Antibody changes at the surface of a MarR family regulator

The starting design is an antibody Fv set against the strands, loops and neighbouring helices of a MarR family transcriptional regulator from Brochothrix. All structures here are modelled, and every statement about binding is a prediction from a computed interface score, not a measurement.

Target: MTLDQQLCFTVHKLARQFDQLYRPILTKHAITYPQYLVLLVLWKNDRLTVTEIGNQLKLDSGTLSPMLKRMEKSELIVRKRALTDERRVVIALSDTGRALEEALKNDVADCFAAFKLPVTKESEILIKLNELSKLLNEGSLKNE

Starting design: VH: EVQLVESGGGLVQPGGSLRLSCAASGYDIKKHFMHWVRQAPGKGLEWIGEIYSRADFTNYADSVKGRFTISADTSKNTAYLQMNSLRAEDTAVYYCARDSSGTAFDYWGQGTLVTVSS VL: DIQMTQSPSSLSASVGDRVTITCRASQSVRNYLHWYQQKPGKAPKLLIKYASKLESGVPSRFSGSRSGTDFTLTISSLQPEDFATYYCQQSNSYPYTFGQGTKVEIK

The two are predicted to dock like this:
């Protein structure tokens, strides 16, 4: 097997392992992992356009808009639509969505504390994963 | 400390124009929705419009649409309400207010009185 | 437009009384209903957001509840500083609309 095939299998397994790890935490708060990612973006910078959220998450509007409608129905966000340009939609956290920040961050931190992963090793792993992501993105742009 | 201060109110004749200012301090107006709400003497509250300058986002109530324009100068941290074609029913105290959770108004100015009379 | 109907329009009460104000929406506003207090010559002050969530710094004697399109503001033990006019406001649909107000007066 080539190195690329080994890296691909490893990344897929890690993604599934993180999904399984996060599922009980996110289910406790009645949210999905993609919704959690939207909340992470908004907790950093609230009141973003749909396009701005999509750019940060690498999601197109066809995927993102239905998810945001479900989040609004669940009262996690408020969607404000410009009357003159229906494509201009600003997403703001609701009170419920804002309040989840501390609870979810604490639950995630408690979960990762159980792994006993030193901060220095976590940082090293994150740096390596970001380097791989950058290489794949640059390779994709060049091959287009 | 978050503060909002309205100014520019006064007496104006029907058909006239007036520009109100809302000077914000303690936060960046680019990061929040700001609303205009008015109250006729002895009457209730009426929402008239909003702005989110980061996205060039404005909405208006039908009662003022086409006559009033909300704008902002983010370098002065100030929003404006341009009122044209004023009518007697526009007589009110005008408040600016900040949006806290996307829809509730957590900070209000003291208001500025606009009187439209011959 | 969503019409917000408050009742009563005014009431008289004594310090220590339990006061209940209701607000009815002409159609569903979900939980996007908020309560404000306004004293004469002053701007409104946010008390309760999303029907039942108490704003920071607001005394715990204030509470809000929802039953369908009916919303209730309750003051469990009225204090001298609570004599004011109270407004509900919906933010579910444009235009945002307020109830006509409820004046709470000293008996």
């Amino acid at each position: 097997m080539t190195l690329d095939q080994q890296l691909c299998f490893t990344v897929h397994k890690l993604a599934r392992q993180f999904d399984q790890l996060y599922r009980p935490i996110l289910t406790k708060h009645a949210i999905t992992y993609p919704q959690y990612l939207v909340l992470l973006v908004l907790w950093k910078n609230d009141r973003l356009t749909v396009t701005e959220i999509g750019n940060q998450l690498k999601l197109d509007s066809g995927t993102l808009s239905p998810m945001l409608k479900r989040m609004e129905k669940s009262e996690l966000i408020v969607r404000k639509r410009a009357l003159t340009d229906e494509r201009r939609v600003v997403i703001a956290l609701s009170d419920t969505g804002r309040a989840l920040e501390e609870a979810l961050k604490n639950d995630v931190a408690d979960c990762f504390a159980a792994f006993k992963l030193p901060v220095t090793k976590e940082s090293e792993i994150l740096i390596k994963l970001n380097e791989l992501s950058k290489l794949l993105n640059e390779g994709s742009l060049k091959n287009e | 400390e978050v503060q909002l201060v309205e100014s520019g109110g006064g007496l104006v004749q029907p058909g006239g124009s007036l520009r109100l200012s809302c000077a914000a301090s303690g936060y960046d107006i680019k990061k929040h929705f700001m609303h205009w709400v008015r109250q006729a003497p002895g009457k209730g509250l009426e929402w008239i419009g909003e702005i989110y300058s980061r996205a060039d986002f404005t909405n208006y109530a039908d009662s003022v649409k086409g006559r009033f324009t909300i704008s902002a100068d983010t370098s002065k941290n100030t929003a404006y309400l341009q009122m044209n074609s004023l009518r007697a029913e526009d007589t009110a105290v005008y408040y600016c207010a900040r949006d806290s959770s996307g829809t509730a108004f957590d900070y209000w100015g003291q208001g500025t009185l606009v009187t439209v009379s011959s | 437009d969503i019409q917000m109907t408050q009742s009563p329009s005014s009431l008289s009460a004594s310090v220590g009384d339990r006061v209940t104000i209701t607000c009815r929406a002409s159609q569903s506003v979900r939980n996007y209903l908020h309560w404000y207090q306004q004293k004469p010559g002053k701007a409104p002050k946010l008390l309760i957001k999303y029907a039942s969530k108490l704003e920071s710094g607001v005394p715990s004697r204030f509470s809000g509840s929802r039953s369908g399109t009916d919303f209730t503001l309750t003051i469990s033990s009225l204090q001298p500083e609570d004599f004011a006019t109270y407004y509900c406001q919906q933010s579910n649909s444009y235009p945002y609309t307020f109830g006509q107000g409820t004046k709470v007066e000293i008996k």

Antibody residues are marked heavy or light and numbered sequentially along each chain. Heavy His32, Phe33 and Tyr52 gather around target Arg47, while heavy Phe33, Tyr52 and Phe57 cover target Val90. Heavy Glu50 and Asp99 form salt bridges with target Lys80, and heavy Arg54 pairs with target Glu52. Light Tyr32 rests on target Val78, and light Lys49 and Tyr50 meet target Asp95. This design is the first running best.

1. Heavy His32Asp is predicted to diminish binding. The histidine, in CDR-H1, lies against target Arg47. An aspartate might seem a natural partner for arginine, but the variant cannot be placed reliably on the target. Possibly a flat ring suits this spot better than a short, charged side chain.

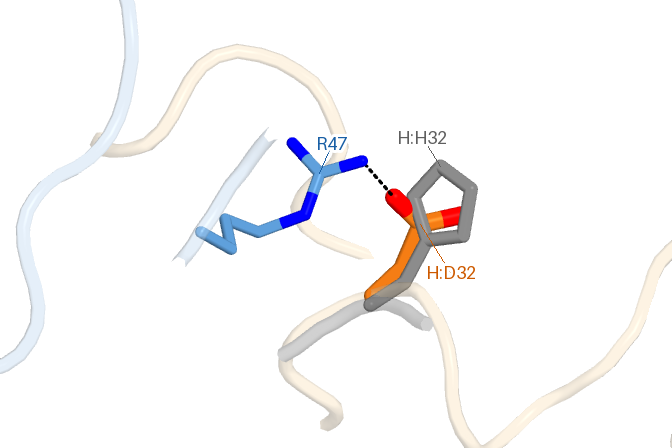
Heavy His32Asp beside target Arg47, with the old side chain in gray, the new one in orange and the target in blue. Here and below, any dashes link polar atoms that lie close in one sampled model; the discussion ignores those that don't recur across predictions.

2. Heavy Phe33His/light Tyr94Arg comes out far behind in the prediction. Heavy Phe33 contacts target Arg47, Lys80 and Val90, while light Tyr94, in CDR-L3, grazes target Lys80 and Arg81. The variant's pose is uncertain. A smaller, more polar ring may pack poorly, and a new arginine may repel its basic neighbours, but the two effects cannot be separated.

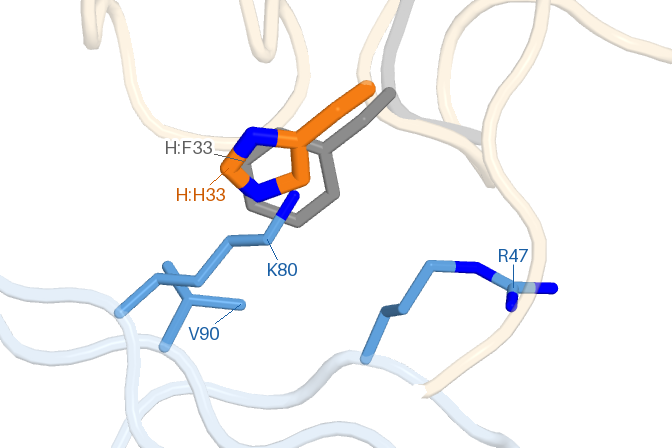
Heavy Phe33His, overlaid on the earlier pose, with target Arg47, Lys80 and Val90.

3. Heavy His32Tyr leaves predicted binding about the same. Tyrosine leans on target Arg47 as histidine does. Taken with the aspartate trial, this suggests that the position favors an aromatic face, which can stack against arginine, and that either ring serves. The running best keeps histidine.

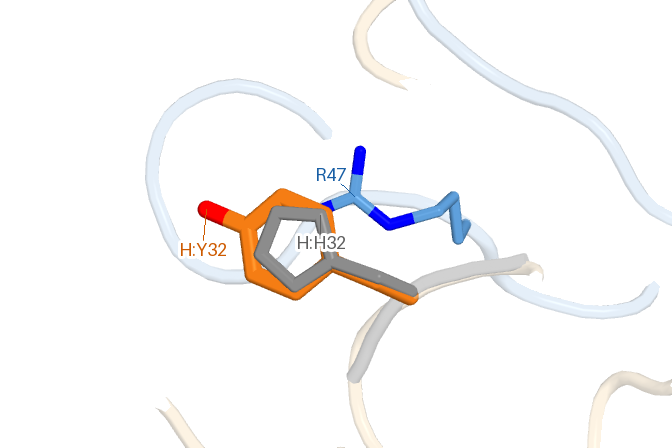
Heavy His32Tyr next to target Arg47.

4. With heavy Arg54Gly/heavy Gly102Asp, predicted binding is much weaker. The first change removes the CDR-H2 side chain that pairs with target Glu52. The second adds bulk and charge where CDR-H3 skims target Val78 and Leu93. No dependable pose emerges, so the lost salt bridge, crowding by the aspartate or both could be responsible.

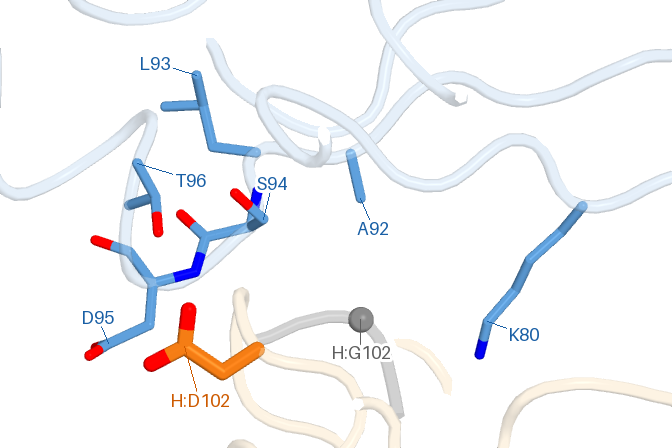
Heavy Gly102Asp, superimposed on the earlier pose, near target Lys80 and Ala92 through Thr96.

5. Heavy Phe57Asp is far inferior by the score. This CDR-H2 phenylalanine spreads over target Lys80, Arg81, Ala82 and Val90, and with aspartate the antibody's placement becomes unclear. Lysine and arginine have long hydrocarbon stems, so even this basic patch may need a broad nonpolar cover more than an opposite charge.

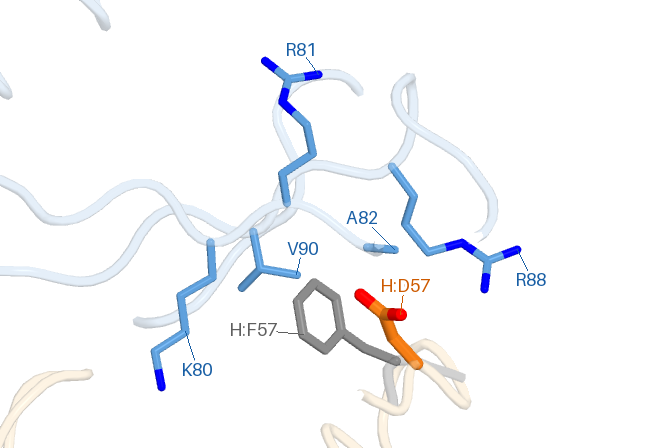
Heavy Phe57Asp, laid onto the earlier pose, with target Lys80, Arg81, Ala82, Arg88 and Val90.

6. Heavy Glu50Gln/light Tyr50Leu is predicted to diminish binding sharply. Glutamine keeps the shape of the CDR-H2 glutamate but lacks the charge for its salt bridge to target Lys80. Leucine replaces the CDR-L2 ring lying on target Ser94 and Asp95. The lost charge is a plausible cause, but the variant has no trustworthy pose and neither change is tested alone.

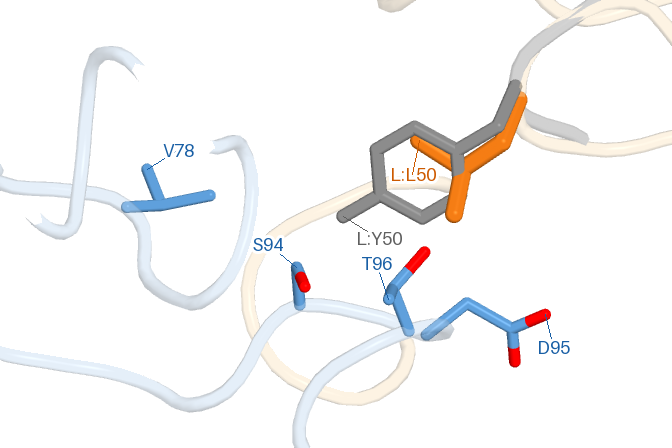
Light Tyr50Leu, overlaid on the earlier pose, with target Val78, Ser94, Asp95 and Thr96.

7. Heavy Ser101Pro comes out roughly level in the prediction. The CDR-H3 serine only brushes target Leu93, Ser94 and Asp95, whereas proline settles against target Arg47, Val78 and Ala92. Light Arg30 and Tyr32 gain polar contacts with target Glu72, but that arginine also nears the like charge of target Arg79. Heavy Asp56 loses its backbone hydrogen bond to target Arg88, and heavy Phe57 leaves target Lys80 and Arg81. Gains and losses appear to cancel, and the change is not kept.

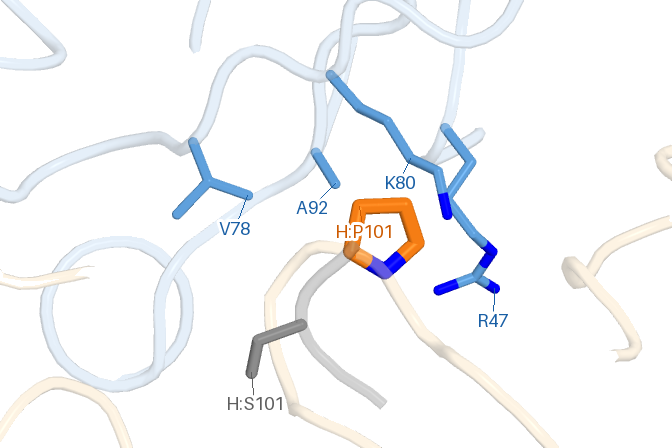
Heavy Ser101Pro, with the old binder laid onto the new pose, among target Arg47, Val78, Lys80 and Ala92.

8. For heavy Phe33Trp, predicted binding is weaker. Phenylalanine fits among target Arg47, Lys80 and Val90, while the tryptophan variant finds no well-defined position. Being aromatic is evidently not enough here, and the larger ring may not fit the available space.

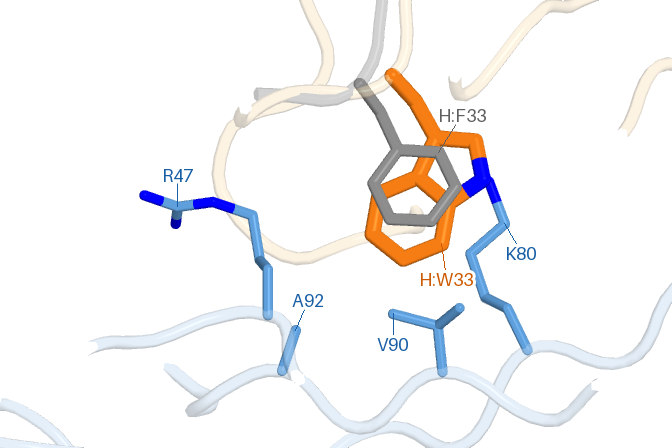
Heavy Phe33Trp with target Arg47, Lys80, Val90 and Ala92.

9. Heavy Phe57His falls far behind in the prediction. Histidine offers a ring to the patch around target Ala82 and Val90, but a smaller, more polar one, and the pose is again unresolved. Both replacements tried here point to a need for phenylalanine's hydrophobic surface. The starting design remains the running best.

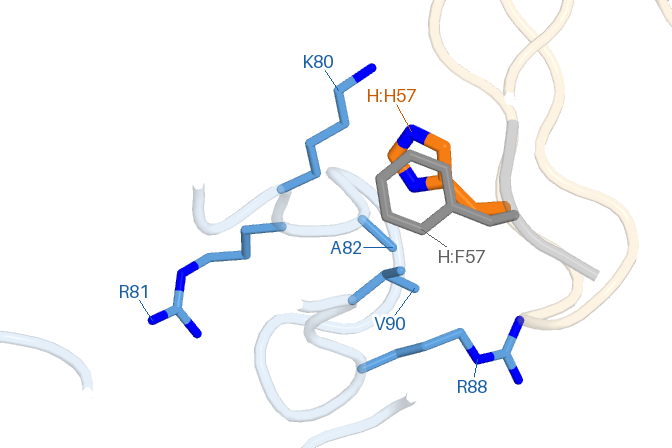
Heavy Phe57His, superimposed on the earlier pose, with target Lys80, Arg81, Ala82, Arg88 and Val90.

10. Light Tyr50Pro is predicted to boost binding greatly and enters the running best. Tyrosine lies against target Ser94 and Asp95, while proline hardly reaches Asp95, so local contacts do not explain the gain. Elsewhere, heavy Asp99 switches its salt bridge from target Lys80 to Arg47, and light Arg30 gains a hydrogen bond to the backbone of target Glu72 and contact with target Glu75. A compact, rigid residue in CDR-L2 may let the antibody seat itself differently.

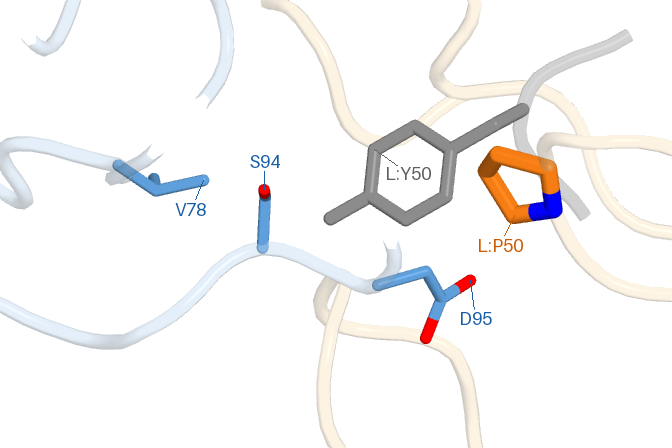
Light Tyr50Pro beside target Val78, Ser94 and Asp95.

11. Heavy Ala55Ile is superior by the score and is carried forward. In the running best, this CDR-H2 alanine makes only glancing contact with target Thr49, Arg88 and Val90. Isoleucine hydrogen-bonds to target Arg88 through its backbone, so the larger side chain may help indirectly by positioning the loop. Heavy Arg54 gains a hydrogen bond to the backbone of target Arg47, and heavy Thr103 replaces light Tyr96 in bonding to target Lys80.

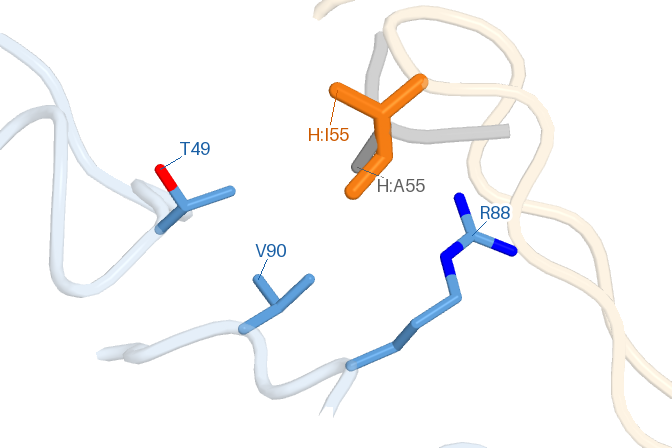
Heavy Ala55Ile with target Thr49, Arg88 and Val90.

12. Heavy Asn59Gly makes predicted binding much weaker. The CDR-H2 asparagine hydrogen-bonds to the backbone of target Arg81 and Leu83 and nestles against target Ala82 and Leu83. Glycine holds no lasting contact. Target Lys80 also trades heavy Thr103 for light Tyr96, and light Tyr32 slips off target Glu75. The amide probably anchors this edge of the interface.

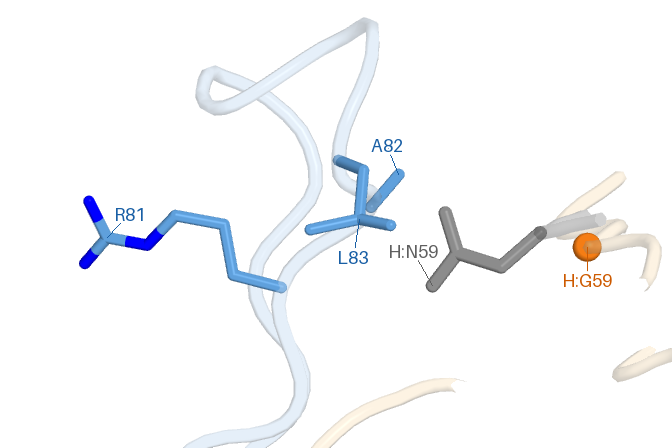
Heavy Asn59Gly alongside target Arg81, Ala82 and Leu83.

13. Heavy Arg54Gln/light Tyr94Glu is far inferior by the score. Glutamine keeps neither the salt bridge to target Glu52 nor the hydrogen bond to the backbone of target Arg47, while the new glutamate touches target Leu83 as tyrosine does. Hydrogen bonds from heavy His32 to target Arg47 and heavy Thr103 to target Lys80 also disappear. Both trials that remove heavy Arg54 fare badly, which suggests it matters, although each includes a second change.

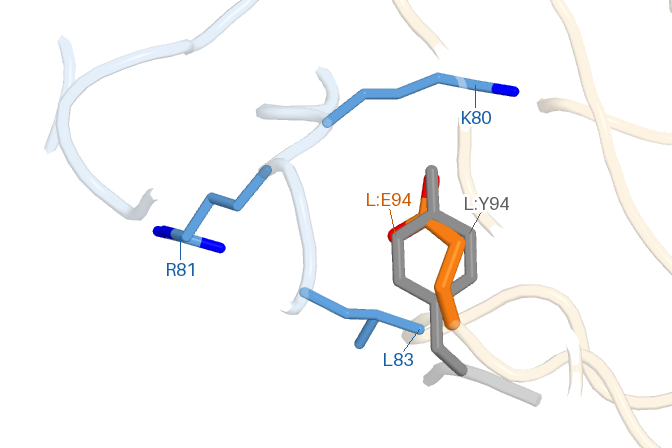
Light Tyr94Glu with target Lys80, Arg81 and Leu83.

14. Heavy Ser101Pro/heavy Thr103Gln comes out ahead in the prediction, and both CDR-H3 changes are kept. Proline gives up the hydrogen bond that serine now makes to target Asp95 but stays against target Arg98. Glutamine, like threonine, lies along target Lys80 and hydrogen-bonds to it. Light Tyr94 and Tyr96 gain hydrogen bonds to that lysine, and this fuller polar enclosure may explain the improvement. Neither change can take sole credit, since the earlier trial of this proline used a different background.

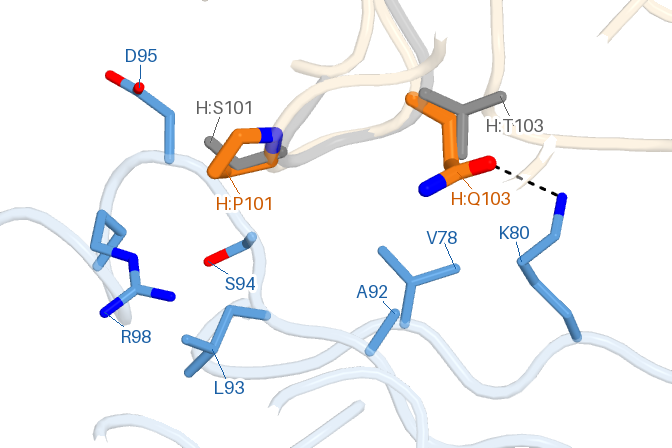
Heavy Ser101Pro/heavy Thr103Gln among target residues including Val78, Lys80, Asp95 and Arg98.

15. Heavy Ile55Tyr is about even by the score, so isoleucine stays. Tyrosine retains the backbone hydrogen bond to target Arg88, reaches target Leu48, Thr49, Glu52 and Val90, and hydrogen-bonds to Glu52 and the Thr49 backbone. Meanwhile heavy Arg54 loses its bond to the backbone of target Arg47, which may offset these additions. More contacts need not mean stronger predicted binding.

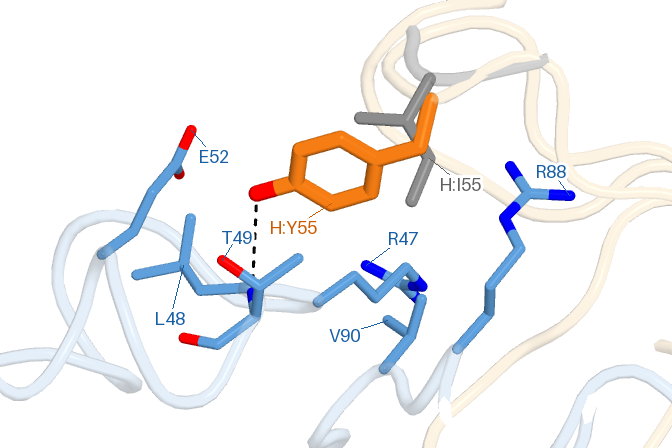
Heavy Ile55Tyr with target Arg47, Leu48, Thr49, Glu52, Arg88 and Val90.

The best design overall comes from trial 14 and carries heavy Ala55Ile/heavy Ser101Pro/heavy Thr103Gln/light Tyr50Pro. Its predicted binding is far stronger than that of the starting design, and its interface is modelled with confidence.

Final design: VH: EVQLVESGGGLVQPGGSLRLSCAASGYDIKKHFMHWVRQAPGKGLEWIGEIYSRIDFTNYADSVKGRFTISADTSKNTAYLQMNSLRAEDTAVYYCARDSPGQAFDYWGQGTLVTVSS VL: DIQMTQSPSSLSASVGDRVTITCRASQSVRNYLHWYQQKPGKAPKLLIKPASKLESGVPSRFSGSRSGTDFTLTISSLQPEDFATYYCQQSNSYPYTFGQGTKVEIK

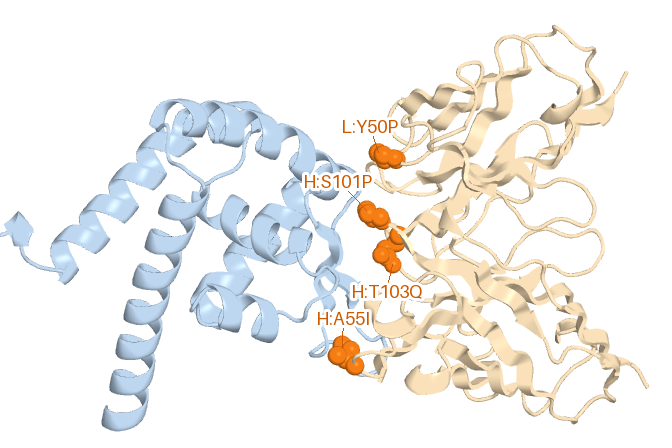
The final complex, with the target in pale blue, the binder in pale orange and the side chains that differ from the start as orange spheres.

The predictions favor a binder that surrounds target Arg47 and Lys80 with acidic, polar and aromatic groups. Heavy Asp99 pairs with the arginine and heavy Glu50 with the lysine, which also hydrogen-bonds to heavy Gln103 and light Tyr94 and Tyr96. Phenylalanine is preferred at heavy 33 and 57, over target Val90, and either histidine or tyrosine serves at heavy 32. Around this core, they favor asparagine at heavy 59 to hold the target backbone, probably arginine at heavy 54 facing target Glu52, and isoleucine or tyrosine over alanine at heavy 55. Proline is favored at light 50, where light Lys49 and Lys53 pair with target Asp95, and at heavy 101 together with heavy Gln103. They argue against aspartate at heavy 32, tryptophan at heavy 33, smaller polar residues at heavy 57 and glycine at heavy 59. More tentatively, because the evidence comes from paired changes, they discourage neutralizing heavy Glu50 or placing a charge at heavy 102 or light 94.